# Reading an antibody interface with a bacterial DUF5615 protein

The starting design is an antibody Fv whose heavy chain (HC) and light chain (LC) both rest against the target, a bacterial DUF5615 domain-containing protein. All structures and binding effects described here are computed, not measured.

Target sequence: MKILLDMNLSPSWVSTLRDGGHQATHWSSVGDASAPDTEIMQWARDHEHVVFTHDLDYGALLYATNASAPSVIQIRGEELRPQFIGDLVMSAIRKASVDLLAGALVTIDPHKMRISTLPLGRKG

Starting design: VH: EVQLVQSGAEVKKPGSSVKVSCKASGGIFSYYAFSWVRQAPGQGLEWMGVIIPYAGKTDYAQKFQGRVTITADESTSTAYMELSSLRSEDTAVYYCARALDPLEPETILYWGQGTLVTVSS VL: NFMLTQPHSVSESPGKTVTISCTRSSGSIGSDYVQWYQQRPGSAPTTVIYRYDERMSGVPDRFSGSIDSSSNSASLTISGLKTEDEADYYCQSSEFSKGIIVFGGGTKLTVL

This is the structural model for those sequences.
């Protein structure tokens, strides 16, 4: 899976994700460190990457734009280092792989994973 | 700069209904989860229910199931709570509250100023 | 449903440290996050701690949250107590699978 990490996650995730069999790129190697989330999301969409982030605003942006892509993996909690949560993240990616390839927002916290199908528009 | 501004105090008779409004700003309204919580005089906080407008989902506390209806109007960025068959013990301050986001509706972060509803004969 | 049990009241002197407990009656305290709210008399609640231990913006670092799996409880700790900390404090948690949100009974903190 092609994964783009935004600026709020350590570049050390790149090697962890690659060891797990994924293509990983950190935004610091792509563009301006101060780029808005909309620019990062557009790059990910154009290059068929899943965004990996700690930033909660990605959900609101996916909703506001009625977007079907990019898929987003969002971790929630204080511990963000690969040595502590790497296995949790890798397991979540495996379990959600079909959804992530089709378009999803996947949130990961220490206790659970939650999957929302894109677009996030009203379903009822 | 999240703000939740509620409608004014109301005096109601037993057996009637009340509908409290909560106008939200500081985000995309239909994305966020909104809970209603009440507090009787001298008592604690009591959760009544939640709405997630974009998902069309509501959940109600069992105590209020059948008497409470929570709705949202996306065009006015306003959530509503309607409580029917009012009794004197429904006298309380009613709060709306916004959660972190719809994927954590349980993580209530922002509170409205409260609306006093007095039920008396 | 589960209950969250708090002491009815706690008191302590200015400058000291107080800990307010929040014990979950069933299910694990670690399965669903705990929030803490402060309510001064006549005012709406405000969030001080969310997700066990994250401080809301503008909350002093003398406020901290924790959990203890062995006692199945969460705690709010306030160090360097000030008279302005005198308030009611509520914990809150949930049972996400059932869409249920539960508040603790509240604790009155008196600063003597």

Numbering runs sequentially along each chain, without an antibody scheme. Binder residues are marked HC or LC, and unmarked residues are the target's.

HC Ile28, HC Ser30, HC Tyr31 and HC Tyr54 gather around Tyr63 on a target helix. In CDR-H3, HC Leu103 lies against Leu105, while HC Asp101 and HC Glu104 form salt bridges with Arg76, and HC Glu106 with Arg114. The light chain meets Arg76, Asp109, His111 and Lys112. Each trial alters the current lead, which at first is this design.

## The heavy loops and their light-chain neighbours

Q: What happens with HC L103T and LC R51L?

A: Predicted binding is reduced. HC Leu103 touches Leu105 and hydrogen-bonds to Arg114 through its backbone, while LC Arg51 leans on Arg76 despite their shared charge. Threonine offers less nonpolar surface, and leucine lacks arginine's reach. Either could matter, but the variant cannot be placed reliably.

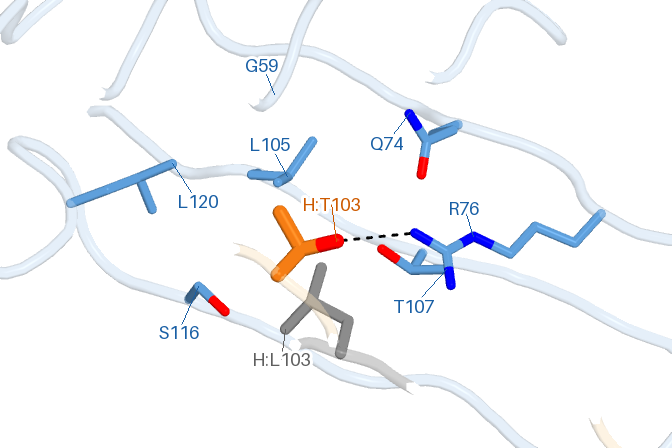
HC L103T near Arg76, Leu105 and Thr107, with the old side chain gray, the new one orange and target residues blue. Here and below, any dashes link polar atoms that lie close in one sampled model; the text goes by what most predictions agree on, which may be fewer bonds.

Q: How does HC E106M fare alongside LC Y52A?

A: The pair comes out far behind in the prediction. Methionine cannot reproduce the salt bridge from HC Glu106 to Arg114, and alanine removes the ring that LC Tyr52 sets against His111. Both are plausible costs, although the new contacts are uncertain.

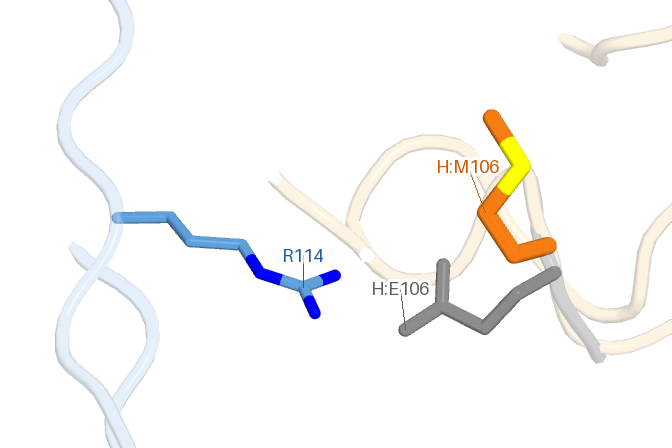
HC E106M beside Arg114, with the variant laid onto the earlier design's pose.

Q: What about HC Y31K with LC F96Y?

A: This is predicted to be damaging. HC Tyr31 covers Gly59, Ala60 and Tyr63, a largely nonpolar patch that probably suits a ring better than a charged lysine. LC Phe96 only grazes Arg114. No dependable structure emerges to separate the two effects.

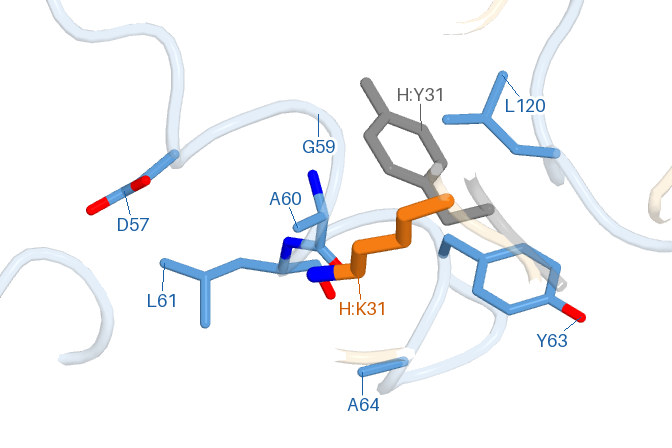
HC Y31K, overlaid on the earlier pose, near Asp57, Gly59, Ala60 and Tyr63.

Q: What do two tyrosines do, in HC L103Y and LC E54Y?

A: They reduce predicted binding, so the starting design remains the current lead. Tyrosine may be too bulky or polar where HC Leu103 meets Leu105. LC Glu54 only skims Gly77 and Glu78, and where either new ring would settle is unresolved.

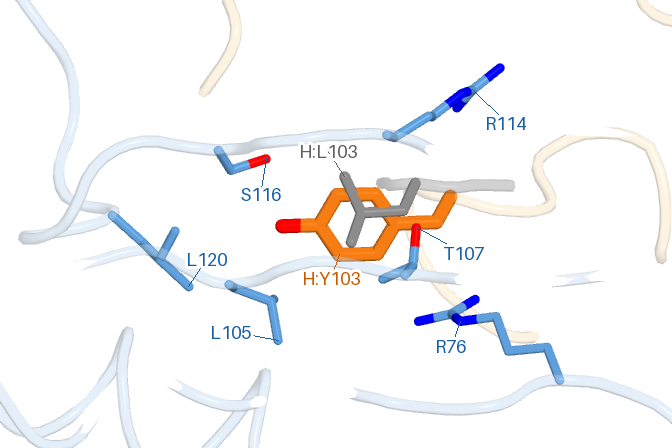
HC L103Y among Arg76, Leu105, Thr107 and Arg114.

Q: How does the interface respond to HC P102F and LC E54T?

A: Predicted binding is improved, and both substitutions enter the current lead. HC Pro102 has no lasting contact, whereas phenylalanine lies across Leu56, Gly59, Ala60 and Tyr63. LC Thr54 makes no steady contact, so covering the helix seems the likelier explanation, though this trial cannot isolate it.

The antibody also shifts. HC Tyr31 gains a hydrogen bond to Asp57 and HC Tyr54 reaches Ala60 and Ala64, while HC Ile28 leaves Ala60 and Tyr63 and HC Ser30 loses its bond to Tyr63.

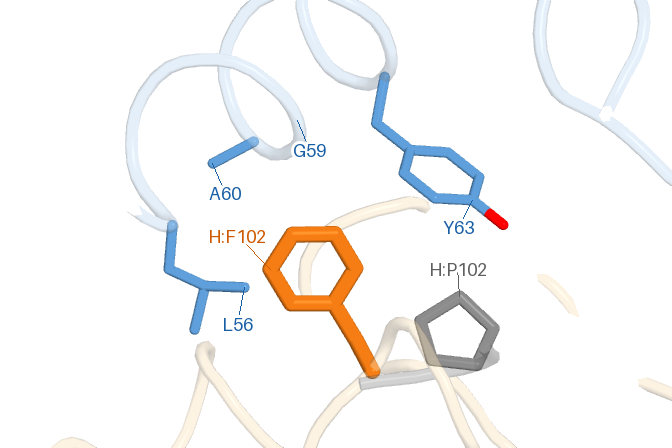
HC P102F with Leu56, Gly59, Ala60 and Tyr63.

## Around Asp109, His111 and Lys112

Q: Where do HC L100M and LC Y52Q leave the design?

A: It comes out ahead in the prediction, and both are kept. Their own contacts explain little, since methionine brushes Arg76 as leucine does and glutamine retains the contact with His111. Nearby, LC Tyr33 trades His111 for packing against Asp109 and Arg114. HC Glu104 stops pressing on Arg76 but also moves clear of Asp109, which may ease repulsion between the acids.

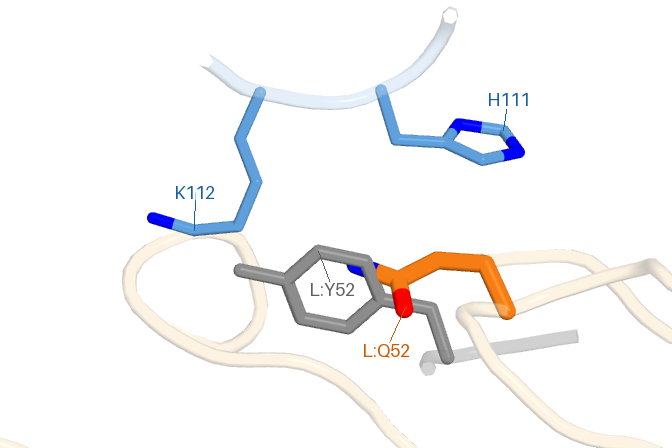
LC Y52Q next to His111 and Lys112.

Q: What follows from LC S31D and LC Y33L?

A: The variant falls behind in the prediction. The backbone bond from LC position 31 to Lys112 survives. LC Tyr33, however, hydrogen-bonds to Asp109 and touches Asp109, Lys112 and Arg114, whereas leucine reaches only Lys112. HC Glu104 also returns toward Asp109. This polar surface may prefer a broad ring with a hydroxyl.

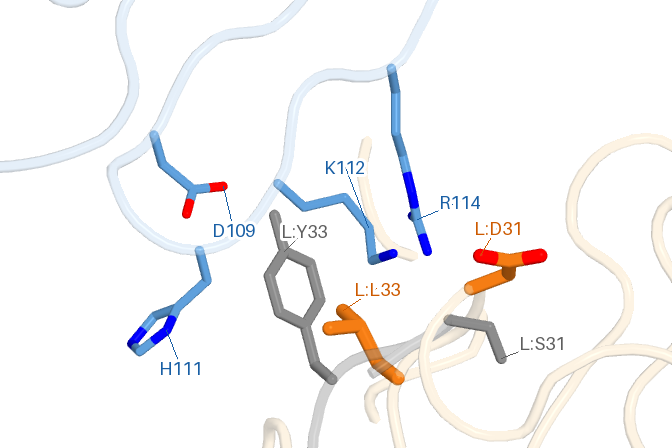
LC Y33L and LC S31D with Asp109, His111, Lys112 and Arg114.

## Between the helix and Arg76

Q: How do HC Y54F and HC L103W compare with the current lead?

A: Together they are predicted to be damaging. HC Tyr54 touches Ala60, Tyr63 and Ala64 and bonds to the Ala60 backbone, while phenylalanine keeps only Tyr63. Tryptophan retains the Leu105 contact of HC Leu103 but exchanges Leu56 and Arg76 for Gly59 and Leu120. HC Phe102 loses Gly59, suggesting that the large ring crowds its neighbour.

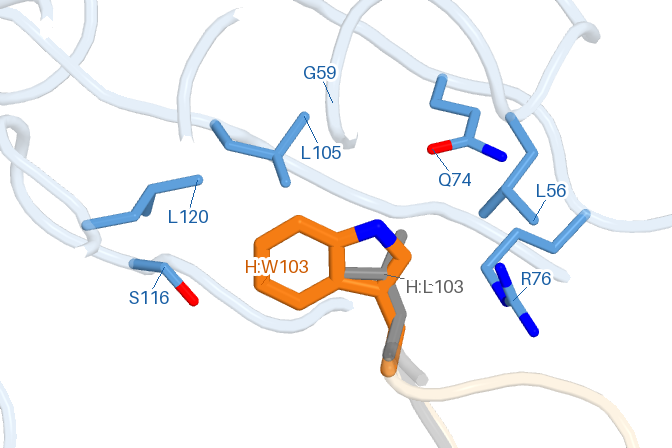
HC L103W amid Leu56, Gly59, Arg76, Leu105 and Leu120.

Q: What is the effect of HC D101E with LC D32S?

A: Predicted binding is sharply reduced. In the current lead, HC Asp101 touches Leu56 and pairs with Arg76, and LC Asp32 pairs with Arg114. Glutamate's extra length may misplace one charge, while serine removes the other. The resulting arrangement is too uncertain to confirm either idea.

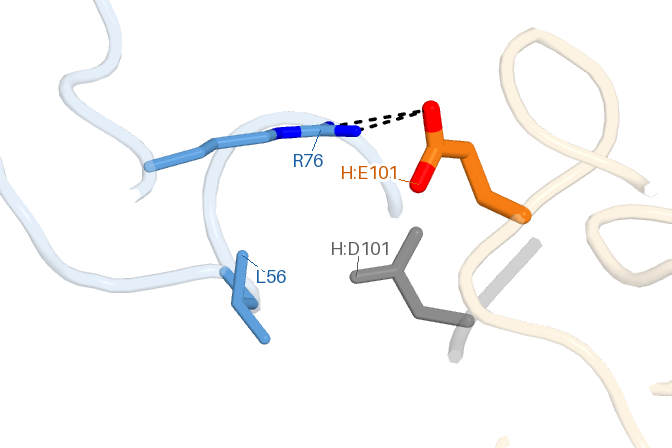
HC D101E near Leu56 and Arg76.

Q: And HC D101Y by itself?

A: It lands far behind in the prediction. No reliable placement is found, but here a single substitution is responsible. Tyrosine removes the charge that pairs with Arg76 and adds bulk beside Leu56, suggesting that the site favors a compact acid.

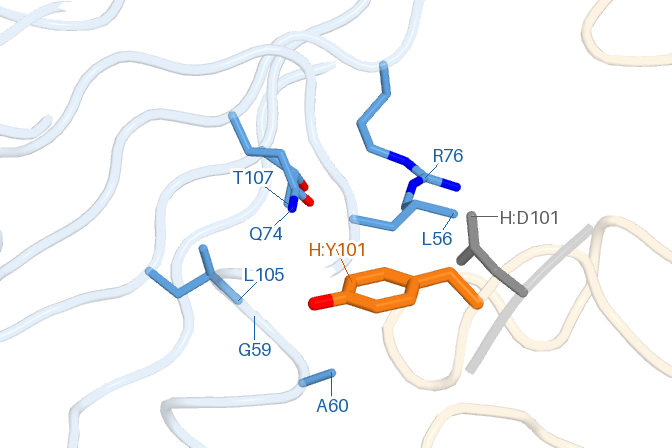
HC D101Y with Leu56, Gln74, Arg76 and Leu105.

Q: What happens when HC F102P restores the proline?

A: Predicted binding is reduced, so phenylalanine stays. Proline touches Tyr63 but leaves Leu56, Gly59 and Ala60, and HC Tyr31 loses both its Leu56 contact and its bond to Asp57. This isolates the ring's contribution, which appears to include steadying its neighbours on the helix.

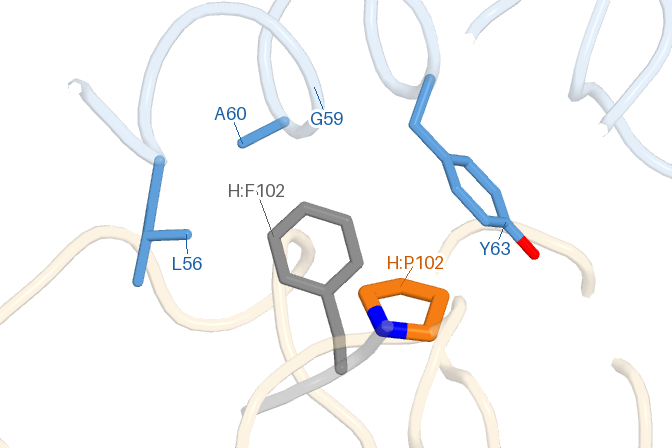
HC F102P beside Leu56, Gly59, Ala60 and Tyr63.

## The surface from Arg114 to Arg76

Q: How does the pairing of HC M100Q and LC D32H turn out?

A: It trails the current lead in the prediction. Glutamine, like methionine, scarcely reaches Arg76. Histidine gives up the salt bridge from LC Asp32 to Arg114 and finds no stable partner, and LC Arg51 loses a hydrogen bond to the Arg76 backbone. A regained backbone bond from HC Leu103 to Arg114 apparently does not compensate.

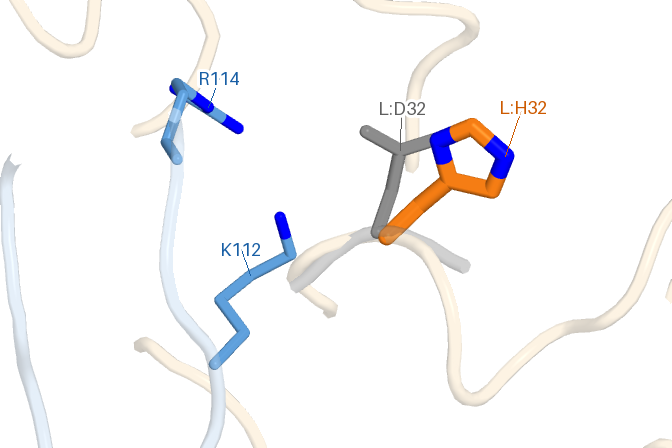
LC D32H near Lys112 and Arg114.

Q: What comes of LC Y33T and LC R51Y?

A: They are predicted to be severely damaging. Threonine is probably too short to span Asp109, Lys112 and Arg114 as LC Tyr33 does. LC Arg51 lies against Arg76, bonds to that residue's backbone and uses its own backbone to bond to His111, a geometry that a rigid ring may disturb. The variant's own contacts cannot be assigned with confidence.

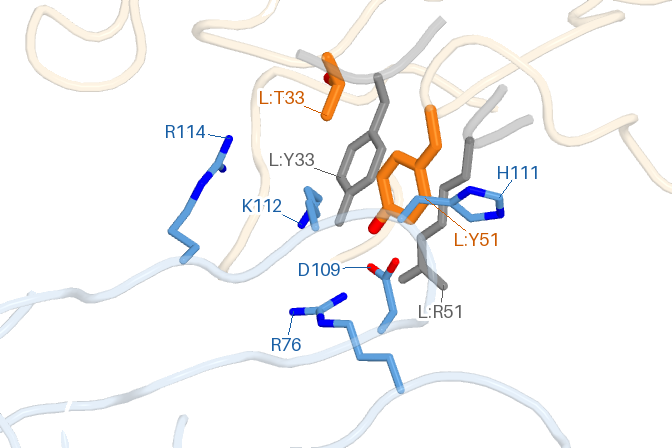
LC R51Y and LC Y33T with Arg76, Asp109, His111, Lys112 and Arg114.

Q: How do LC S31N and LC F96Y perform?

A: Predicted binding is essentially unchanged, and neither is carried forward. Asparagine preserves the backbone bond to Lys112, which needs no particular side chain, and tyrosine rests on Arg114 as phenylalanine does. The salt bridge from LC Asp32 to Arg114 disappears, so that bridge seems dispensable, at least here.

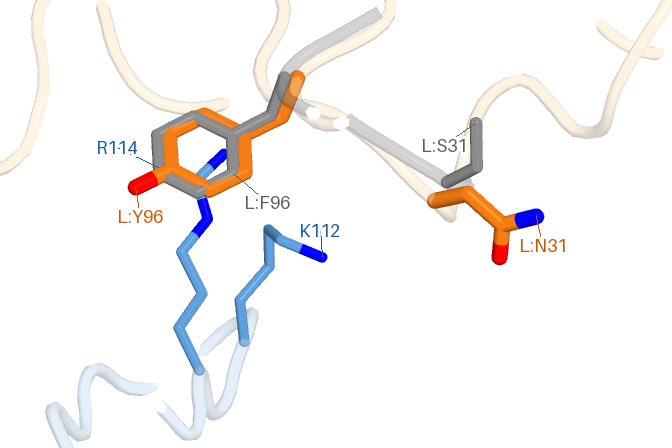
LC F96Y and LC S31N beside Lys112 and Arg114.

## Along Leu56, Ala60 and Tyr63

Q: What if LC F96Y is combined with HC F102N?

A: Predicted binding drops steeply. The light-chain ring still meets Arg114, but asparagine keeps only Tyr63 from the patch under HC Phe102. HC Tyr31 and HC Asp101 also lose Leu56. Since LC F96Y is tolerated in the preceding trial, the small polar residue on the nonpolar helix face is the likelier cause.

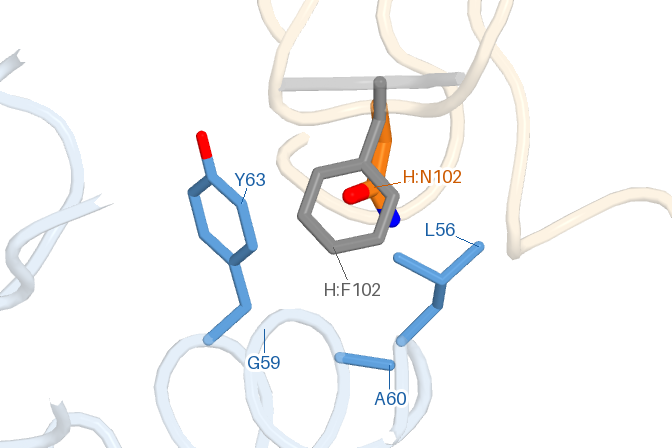
HC F102N facing Leu56, Gly59, Ala60 and Tyr63.

Q: What results from HC L103V with LC R51D?

A: This variant comes out far behind in the prediction, with no trustworthy placement. Valine may fall short of Leu56, Arg76 and Leu105, which HC Leu103 reaches. An acid near Arg76 looks attractive by charge alone, yet aspartate cannot donate the hydrogen bond that LC Arg51 gives to the target backbone.

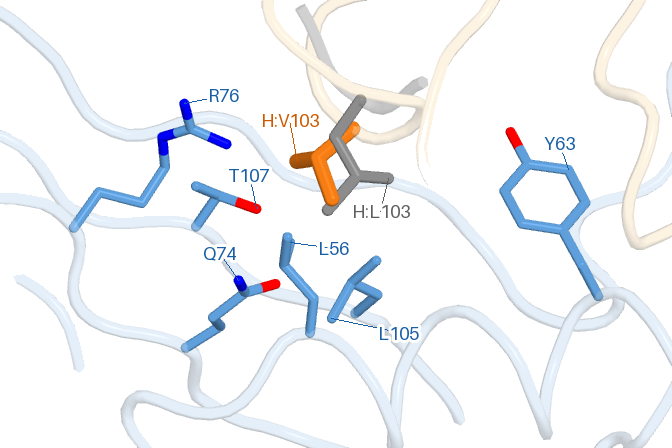
HC L103V near Leu56, Arg76 and Leu105.

Q: What does HC Y54I do alone?

A: It is predicted to be strongly advantageous and joins the current lead. Isoleucine keeps Ala60 and Tyr63 while giving up Ala64 and the hydrogen bond to the Ala60 backbone. A compact branched side chain may fit the helix more comfortably, but the contacts do not explain so large a gain.

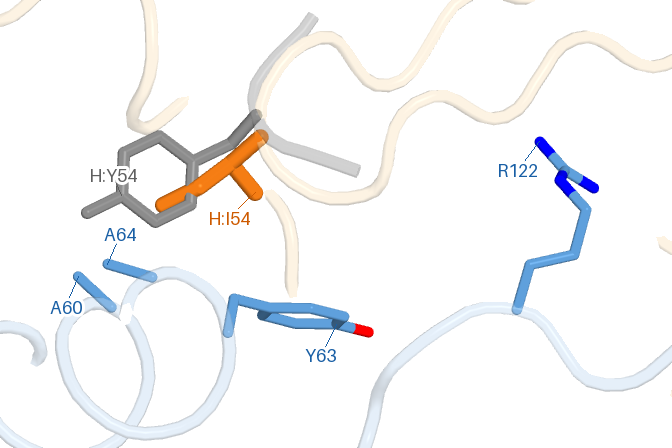
HC Y54I with Ala60, Tyr63, Ala64 and Arg122.

## The whole interface

The best design overall carries HC Y54I, HC L100M, HC P102F, LC Y52Q and LC E54T. It comes out far ahead of the start in the prediction, with a confidently modelled interface.

Final design: VH: EVQLVQSGAEVKKPGSSVKVSCKASGGIFSYYAFSWVRQAPGQGLEWMGVIIPIAGKTDYAQKFQGRVTITADESTSTAYMELSSLRSEDTAVYYCARAMDFLEPETILYWGQGTLVTVSS VL: NFMLTQPHSVSESPGKTVTISCTRSSGSIGSDYVQWYQQRPGSAPTTVIYRQDTRMSGVPDRFSGSIDSSSNSASLTISGLKTEDEADYYCQSSEFSKGIIVFGGGTKLTVL

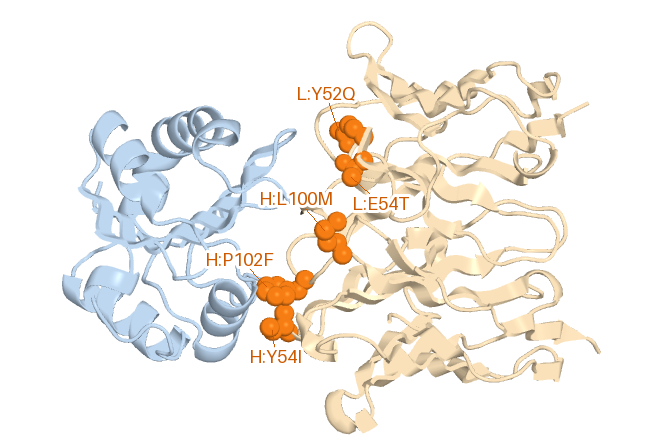
The final complex, with the target pale blue, the binder pale orange and side chains that differ from the start as orange spheres.

On the helix face from Leu56 to Tyr63, the predictions favor nonpolar cover from HC Phe102 and HC Ile54, each supported by a single substitution. HC Tyr31 adds a ring and a hydrogen bond to Asp57. Leucine appears suitable at HC position 103, although its smaller and larger replacements all come paired with other changes.

On the charged side, the predictions favor a short acid at HC position 101 for Arg76, with HC Glu104 also pairing with Arg76 and HC Glu106 with Arg114. They also favor keeping the hydrogen-bond donors LC Tyr33, for Asp109, and LC Arg51, for the Arg76 backbone, though that evidence comes from paired substitutions. LC positions 31 and 96 tolerate conservative changes.

The predictions argue against proline or a small polar residue at HC position 102, bulky rings at HC positions 101 and 103, and replacing LC Arg51 merely because it sits beside another positive charge.